# Side-chain swaps in a nanobody designed against RNase P component 4

The target is RNase P component 4 from an unclassified Candidatus Micrarchaeota archaeon, possibly a single domain of it.

Target sequence: MGDLAKEIAMERIAILLDLCEQHKGNGELCKYYVGLVWKLVMRHKVKLPKKVKLRFCKHCKGYFVHGKNVRVRQNTNKKLMEYLCECGKTTYAKYGRHGDRKTCGMQHRHAVREDYYAKT

Starting nanobody, numbered sequentially along the chain: QVQLVESGGGLVQAGGSLRLSCAASGFNFRTALFAWYRQAPGKEREWVAAIYPGGGTTRYADSVKGRFTISRDNAKNTVYLQMNSLKPEDTAVYYCNVWFVDSNHELDDYWGQGTQVTVSA

Predicted complex (target, then binder):
């Protein structure tokens, strides 16, 4: 059986996050999708890349929409970005370094998975 | 009692069409996530198509894009896979899959028994 179930879970996570981006005006639907992402992560012991974790709040399951439910600020003394969720929790990330995966569009399920988009 | 009943498989010539059906019961159909997978002899099971809540959003594997269409009928609690322009390499057992978070907040994942699709040259 290998890691087939884990591969399926990783594919599902990538697609769910892409759906959140497509439906980001619908906070309730995005919370449902993020809830599913966490269930898959916990059940299959998936390690999400840091840049993927920055797309949503682990605590309230909100999908981040900048300017709406999250504020982002720099902490230059510690070289951290702070993602302040409307729920009161903060997510931290290092910034500005080689090796950080902060490229646009490529961060959710990066390049390989974008070709799964359907035309129907 | 989750039940998935697949139908519509069979033998078809290359270039032909088939429609697979998956009748579902025992869970909240409207919020569940459905997919079709397939497994050819000697190969790993692979994802084919999925349909998601939120307006019937769909996704397809590259190998079937433009040829296959997944859809749902909420009134009949049924998910379909319309397969057009079939090729011999589409020969496989096709599985209906459903997954959702149940009332106990656990992730549930159920598979049908599969239906054989055979595409002859």
């Amino acid at each position: 059986m290998g890691d087939l179930a884990k591969e399926i879970a990783m594919e599902r996570i990538a697609i769910l996050l892409d759906l959140c981006e497509q439906h980001k005006g619908n906070g309730e639907l995005c919370k449902y999708y993020v809830g599913l992402v966490w269930k898959l992560v916990m059940r299959h012991k998936v390690k999400l890349p840091k840049k993927v974790k920055l797309r949503f709040c682990k605590h309230c399951k909100g999908y981040f929409v900048h300017g709406k439910n999250v504020r982002v600020r720099q902490n230059t003394n510690k070289k951290l970005m702070e993602y302040l969720c409307e729920c009161g929790k903060t997510t931290y990330a290092k910034y500005g370094r080689h090796g950080d995966r902060k490229t646009c569009g490529m961060q959710h399920r990066h390049a390989v998975r974008e070709d799964y988009y359907a035309k129907t | 009692q989750v039940q998935l009943v697949e139908s519509g498989g069979g033998l078809v010539q290359a270039g032909g069409s088939l429609r697979l059906s998956c009748a579902a019961s025992g869970f909240n159909f409207r919020t569940a996530l459905f997919a079709w997978y397939r497994q050819a002899p000697g190969k790993e099971r692979e994802w084919v198509a999925a349909i998601y809540p939120g307006g019937g959003t769909t996704r397809y594997a590259d190998s079937v894009k433009g040829r296959f269409t997944i859809s749902r009928d909420n009134a009949k609690n049924t998910v379909y896979l319309q397969m057009n322009s079939l090729k011999p390499e589409d020969t496989a057992v096709y599985y209906c899959n459903v997954w959702f978070v149940d009332s106990n907040h656990e992730l549930d994942d159920y598979w049908g028994q599969g239906t054989q699709v055979t595409v002859s040259a």

All structures and binding effects described here are computed, and only experiments could confirm them.

1. The first candidate has valine in place of Gly54, in the nanobody's CDR2, and is predicted to destabilize the complex. The glycine only grazes the target's His23, Leu29 and Tyr33, and the variant has no reliable binding pose. A branched side chain may crowd this spot or restrict the loop's backbone. The starting sequence remains the working design.

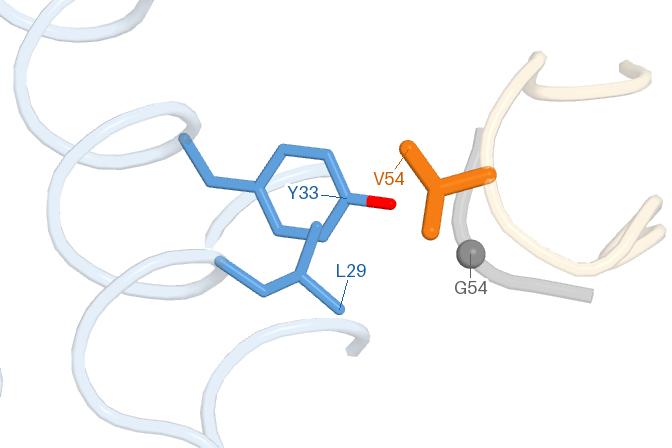
Valine in place of Gly54 near the target's Leu29 and Tyr33, with the old side chain gray, the new one orange and target residues blue in all close-ups. The close-ups each come from a single predicted structure, whose polar contacts are dashed; the text counts only contacts that most of the models share.

2. With methionine in place of Leu107, in CDR3, the modelled interaction gets weaker. The leucine rests against the target's Lys39, Leu40 and Arg43, and its backbone hydrogen-bonds to Arg43. The variant cannot be placed with confidence. Both side chains are hydrophobic, so the difference may lie in shape, and leucine stays.

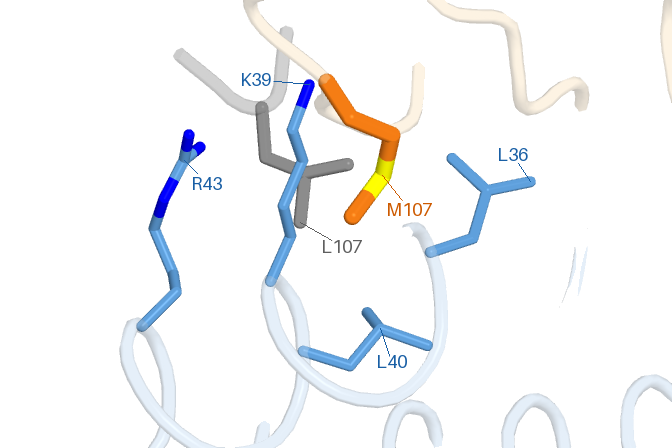
Methionine in place of Leu107, with the target's Leu36, Lys39, Leu40 and Arg43.

3. This candidate combines methionine in place of Leu33 (CDR1), aspartate in place of Asn97 and valine in place of Trp99 (both CDR3). Predicted binding is greatly reduced. On the target, the leucine meets Tyr32 and Leu36, the asparagine hydrogen-bonds to Arg12, and the tryptophan covers Arg12, Leu16, Leu36 and Leu40. No dependable pose remains. Losing the broad indole ring is a plausible cause, but the swaps cannot be judged separately, and none is kept.

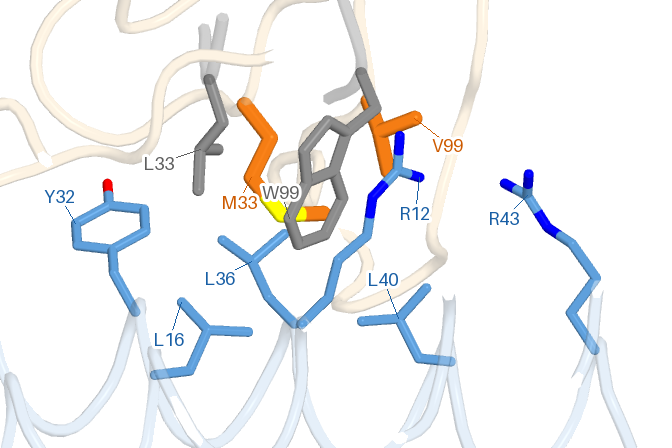
Methionine in place of Leu33 and valine in place of Trp99, with the target's Arg12, Leu16, Tyr32, Leu36, Leu40 and Arg43.

4. Isoleucine in place of Leu107 is expected to hurt. The leucine's fit against the target's Lys39, Leu40 and Arg43 gives way to an uncertain pose. Isoleucine is the same size but branches nearer the backbone, which suggests that hydrophobic bulk alone is not enough here. The working design is unchanged.

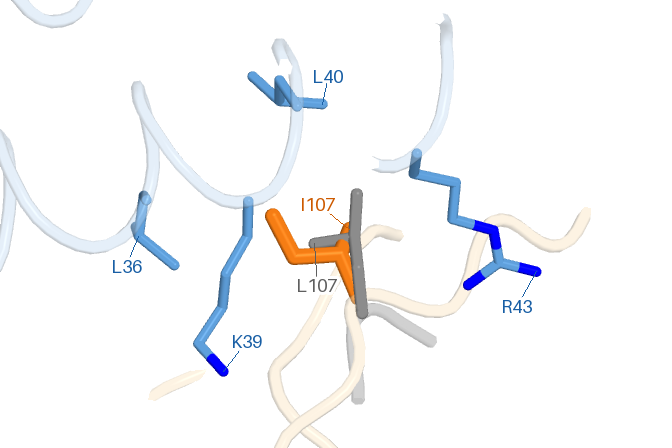
Isoleucine in place of Leu107, with the target's Leu36, Lys39, Leu40 and Arg43.

5. Three CDR3 swaps come together: tyrosine in place of Trp99, lysine in place of Glu106 and glutamate in place of Asp108. The set is predicted to destabilize the complex. The nanobody's Glu106 has no persistent partner, and its Asp108 only brushes the target's Arg43, whereas Trp99 is closely engaged. A smaller, more polar ring could cover the target's leucines less well, but the pose is unreliable and no single swap can be blamed. All are discarded.

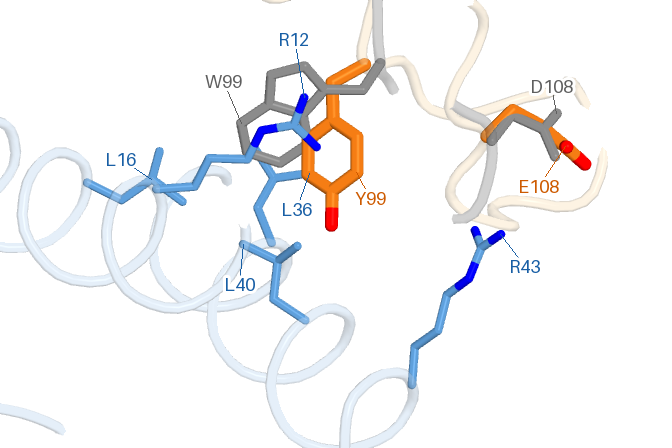
Tyrosine in place of Trp99 and glutamate in place of Asp108, overlaid on the earlier pose with the target's Arg12, Leu16, Leu36, Leu40 and Arg43.

6. The next candidate carries aspartate in place of Thr31 and asparagine in place of Leu33, both in CDR1, with valine in place of Thr58 in CDR2. Predicted binding is improved. The aspartate retains the backbone hydrogen bond to the target's Tyr32, but the asparagine only skims the target's Tyr32 and Leu36, where leucine sat snugly. The valine loses a faint contact with the target's Thr120, and the nanobody's Leu107 loses its backbone hydrogen bond. These contacts do not explain the gain. All three swaps enter the working design.

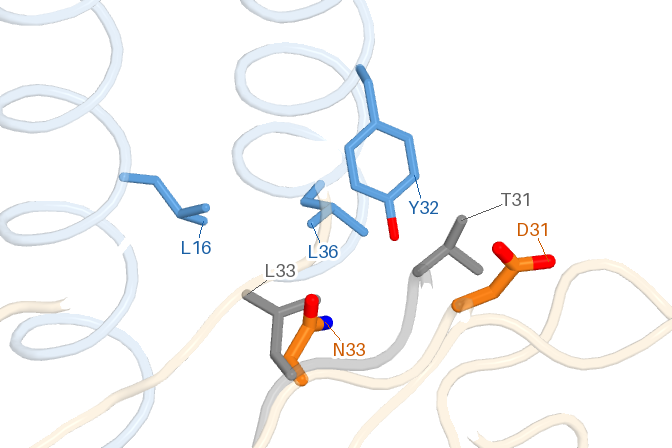
Asparagine in place of Leu33 and aspartate in place of Thr31, with the target's Leu16, Tyr32 and Leu36.

7. Methionine in place of Leu107, now on this background, makes the modelled interaction much weaker. Leucine still lies against the target's Lys39, Leu40 and Arg43, while the methionine variant again lacks a trustworthy pose. The repeat supports a preference for leucine's compact fork over a long, flexible chain, and leucine is retained.

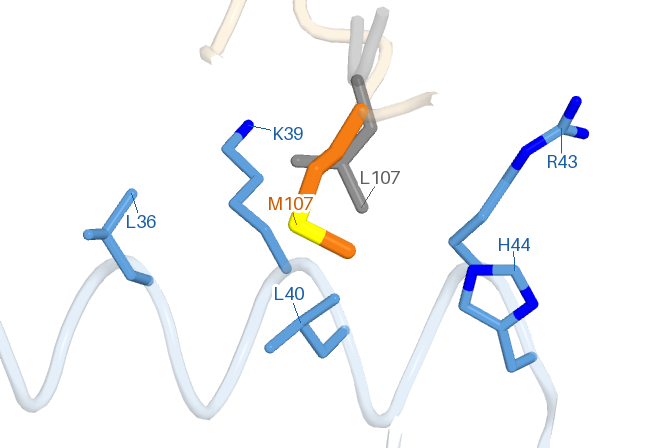
Methionine in place of Leu107, overlaid on the earlier pose with the target's Leu36, Lys39, Leu40, Arg43 and His44.

8. Leucine in place of Pro53, in CDR2, is predicted to stabilize the complex. Like the proline, it leans on the target's Tyr32 and makes a backbone hydrogen bond to the target's Tyr33. Elsewhere, the nanobody's framework Tyr37 gains a hydrogen bond to the target's Glu11. Removing the proline ring may let the nanobody settle differently while keeping a nonpolar group against the tyrosine. The swap is carried forward.

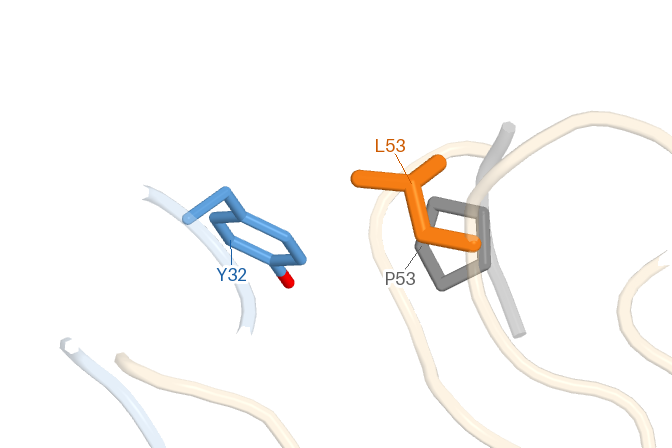
Leucine in place of Pro53, beside the target's Tyr32.

9. When isoleucine in place of Leu107 is tried on the updated design, predicted binding is reduced. It still contacts the target's Lys39 and Leu40, and the backbone hydrogen bond to Arg43, present again in the working design, survives. Packing against that arginine is lost, however. Distant contacts shift too: the nanobody's Trp47 gains contact with the target's Glu11, while its Gly55 and Gly56 lose backbone hydrogen bonds to the target's His23 and Gln22. Leucine appears to fit the site better and stays.

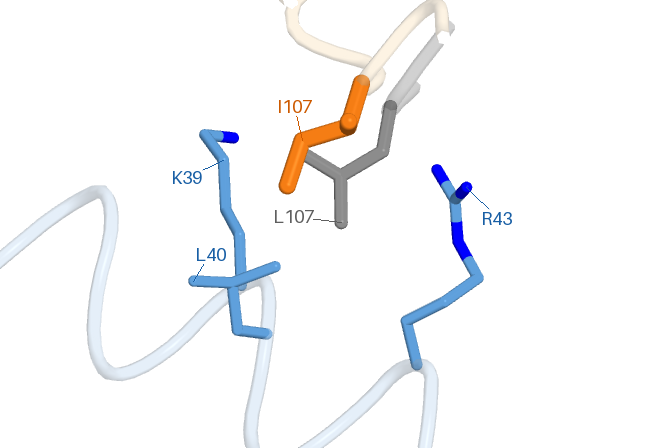
Isoleucine in place of Leu107, with the target's Lys39, Leu40 and Arg43.

10. Threonine in place of Asp31 restores the starting residue and is expected to hurt. In this setting either residue makes only glancing contact with the target's Tyr32, yet the nanobody's Gly56 and Arg59 lose hydrogen bonds to the target's Gln22. Aspartate therefore seems to contribute indirectly, for reasons its own contacts do not reveal, and it is kept.

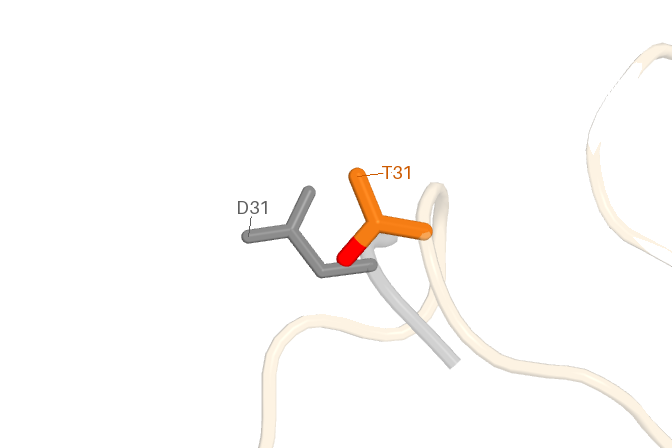
Threonine in place of Asp31, with no target residue near enough to be drawn.

11. With isoleucine in place of Asn33, the modelled interaction gets weaker. Asparagine lightly touches the target's Tyr32 and Leu36, and isoleucine merely grazes the latter. The nanobody's Thr57 gains a hydrogen bond to the target's His23, but its Tyr37, Gly55 and Gly56 lose theirs. The added hydrophobicity brings no closer packing and may disturb the neighboring loop. Asparagine remains.

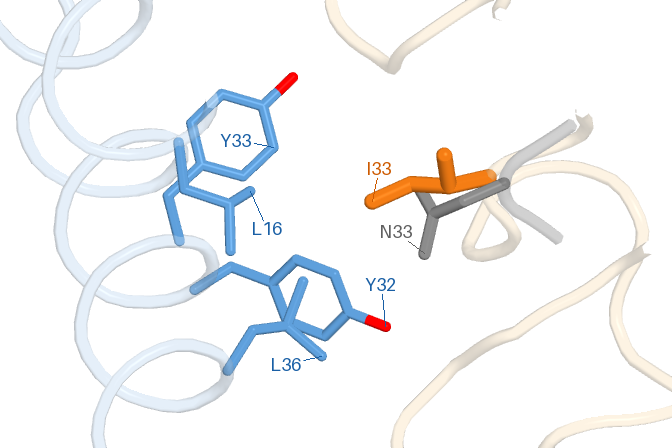
Isoleucine in place of Asn33, with the target's Leu16, Tyr32, Tyr33 and Leu36.

12. Proline in place of Ala50, in CDR2, is expected to help. Alanine scarcely reaches the target's Ile15, whereas the proline ring sits against it, probably filling a small nonpolar gap. The nanobody's Trp47, Leu53 and Val58 also gain packing against the target's Glu11, Tyr33 and Asp18, respectively. This apparently outweighs lost hydrogen bonds to the target's Gln22 and lost contact between the nanobody's Arg59 and the target's Leu19. The candidate becomes the working design.

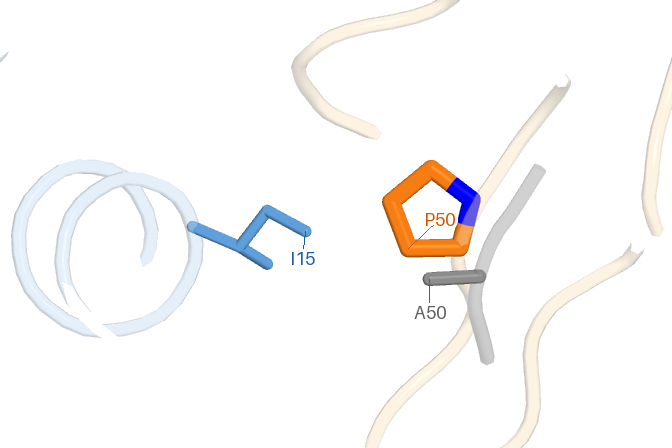
Proline in place of Ala50, beside the target's Ile15.

13. Glutamate in place of Tyr52, in CDR2, is predicted to destabilize the complex severely. The tyrosine ring lies across the target's Ile15, Leu16 and Leu19, and the variant has no well-defined pose. A carboxylate is a poor match for this hydrophobic patch, and the loss of the ring probably leaves the patch badly covered. The swap is dropped.

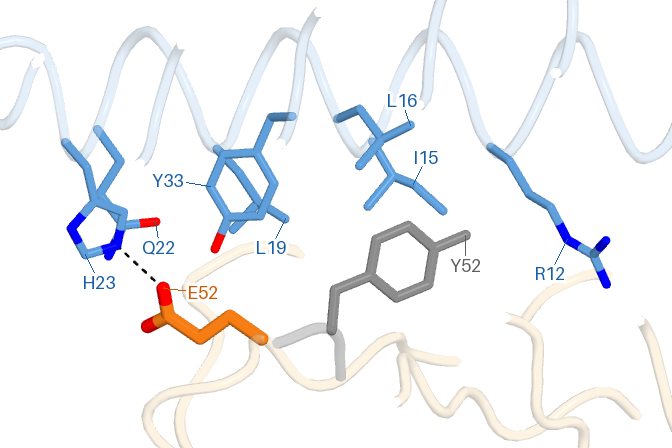
Glutamate in place of Tyr52, with the target's Arg12, Ile15, Leu16, Leu19, Gln22, His23 and Tyr33.

14. With phenylalanine in place of Gly56, in CDR2, predicted binding is essentially unchanged. Glycine passes lightly by the target's Leu19, Gln22 and His23. The new ring settles against the target's His23 and Leu29, and the nanobody's Val58 gains contact with the target's Ile15. There is room for bulk here, but the extra contact brings no clear benefit, so the working design keeps glycine.

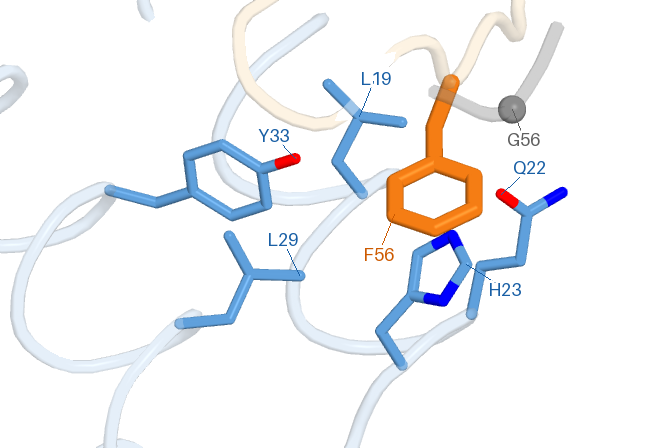
Phenylalanine in place of Gly56, with the target's Leu19, Gln22, His23, Leu29 and Tyr33.

15. This candidate has tyrosine in place of Leu53 and glutamate in place of Val58 in CDR2, plus arginine in place of Asp109 in CDR3. The modelled interaction gets far weaker. On the target, the leucine nestles against Tyr32 and Tyr33, the valine meets Asp18 and Leu19, and the aspartate forms a salt bridge with Arg12. The variant's pose is unresolved. The glutamate and arginine could each face a like charge, and the tyrosine could be too bulky, but their shares are unknown. None is adopted.

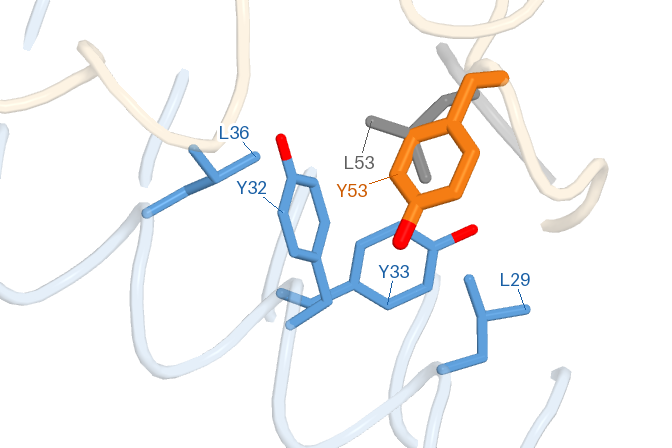
Tyrosine in place of Leu53, overlaid on the earlier pose with the target's Leu29, Tyr32, Tyr33 and Leu36.

16. Glutamine in place of Tyr52 is expected to hurt greatly. The ring that covers the target's Ile15, Leu16 and Leu19 is gone, and again no credible pose emerges. Because glutamine is neutral, charge alone is unlikely to explain the earlier glutamate result. Both outcomes point to a need for a broad, largely nonpolar surface, and tyrosine stays.

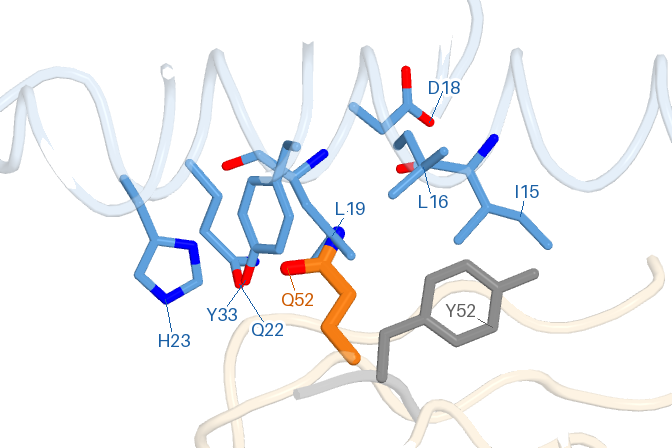
Glutamine in place of Tyr52, overlaid on the earlier pose with the target's Ile15, Leu16, Asp18, Leu19, Gln22, His23 and Tyr33.

17. For serine in place of Arg59, in CDR2, predicted binding is reduced. The arginine runs along the target's Ala14, Ile15 and Asp18, forms a salt bridge with Asp18, and hydrogen-bonds to the backbone of the target's Tyr116. Serine offers only a hydrogen bond to that aspartate, and the nanobody's Leu53, Val58 and Leu107 also lose contacts. Both length and positive charge probably matter, and arginine is retained.

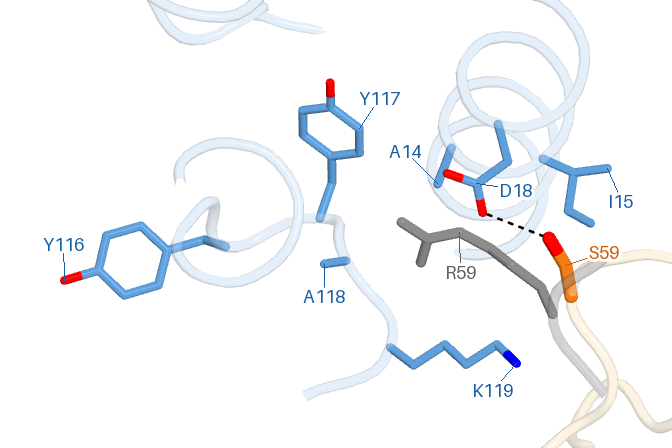
Serine in place of Arg59, with the target's Ala14, Ile15, Asp18, Tyr116, Tyr117, Ala118 and Lys119.

18. Phenylalanine in place of Trp99 is predicted to destabilize the complex. The smaller ring still meets the target's Arg12 and Leu36 but no longer packs against its Leu16 or Leu40. The nanobody's Asn33 gains a hydrogen bond to the target's Tyr32, while its Tyr37 loses the one to the target's Glu11. This isolated swap suggests that the site needs the full span of the indole, consistent with the candidates containing valine or tyrosine here. Tryptophan stays.

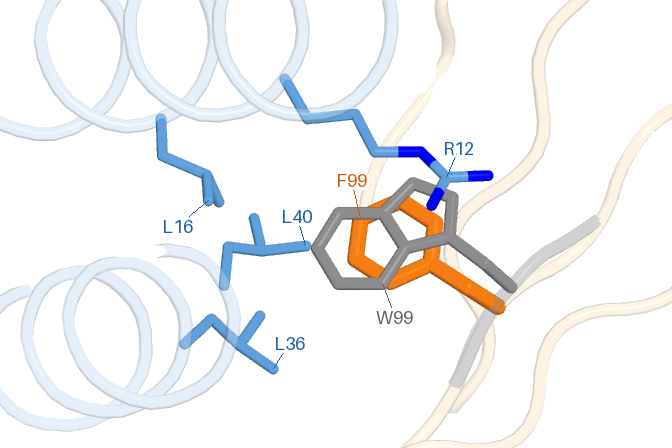
Phenylalanine in place of Trp99, with the target's Arg12, Leu16, Leu36 and Leu40.

The best design overall is candidate 12, which differs from the start at Asp31, Asn33, Pro50, Leu53 and Val58. Its predicted binding is greatly improved, and its interface is modelled with confidence.

Final sequence: QVQLVESGGGLVQAGGSLRLSCAASGFNFRDANFAWYRQAPGKEREWVAPIYLGGGTVRYADSVKGRFTISRDNAKNTVYLQMNSLKPEDTAVYYCNVWFVDSNHELDDYWGQGTQVTVSA

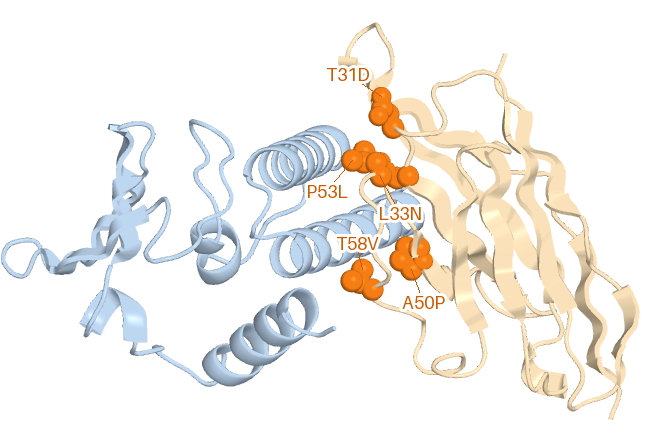
The final complex, with the target pale blue, the nanobody pale orange and the side chains that differ from the start shown as orange spheres.

The predictions favor a binder that covers the target's hydrophobic helical surface with closely fitting side chains. The nanobody's Tyr52 supplies a broad ring over the target's Ile15, Leu16 and Leu19, and its Trp99 spans the target's Arg12, Leu16, Leu36 and Leu40. Leucine at nanobody position 107 suits the target's Lys39, Leu40 and Arg43 better than methionine or isoleucine. The nanobody's Pro50 and Leu53 add nonpolar contact with the target's Ile15 and its Tyr32 and Tyr33, respectively.

Around this core, the models favor complementary charge. A long, basic side chain at nanobody position 59 pairs with the target's Asp18. The nanobody's Asn97 and Asp109 engage the target's Arg12, although neither is tested alone. In CDR1, aspartate at 31 is preferred to threonine and asparagine at 33 to isoleucine, despite little direct contact.

The predictions argue against smaller polar residues at nanobody position 52, smaller rings at 99, a short side chain at 59 and valine at 54. Placing like charges near the target's Arg12 or Asp18 is a plausible further risk, while an added ring at nanobody position 56 offers no expected gain.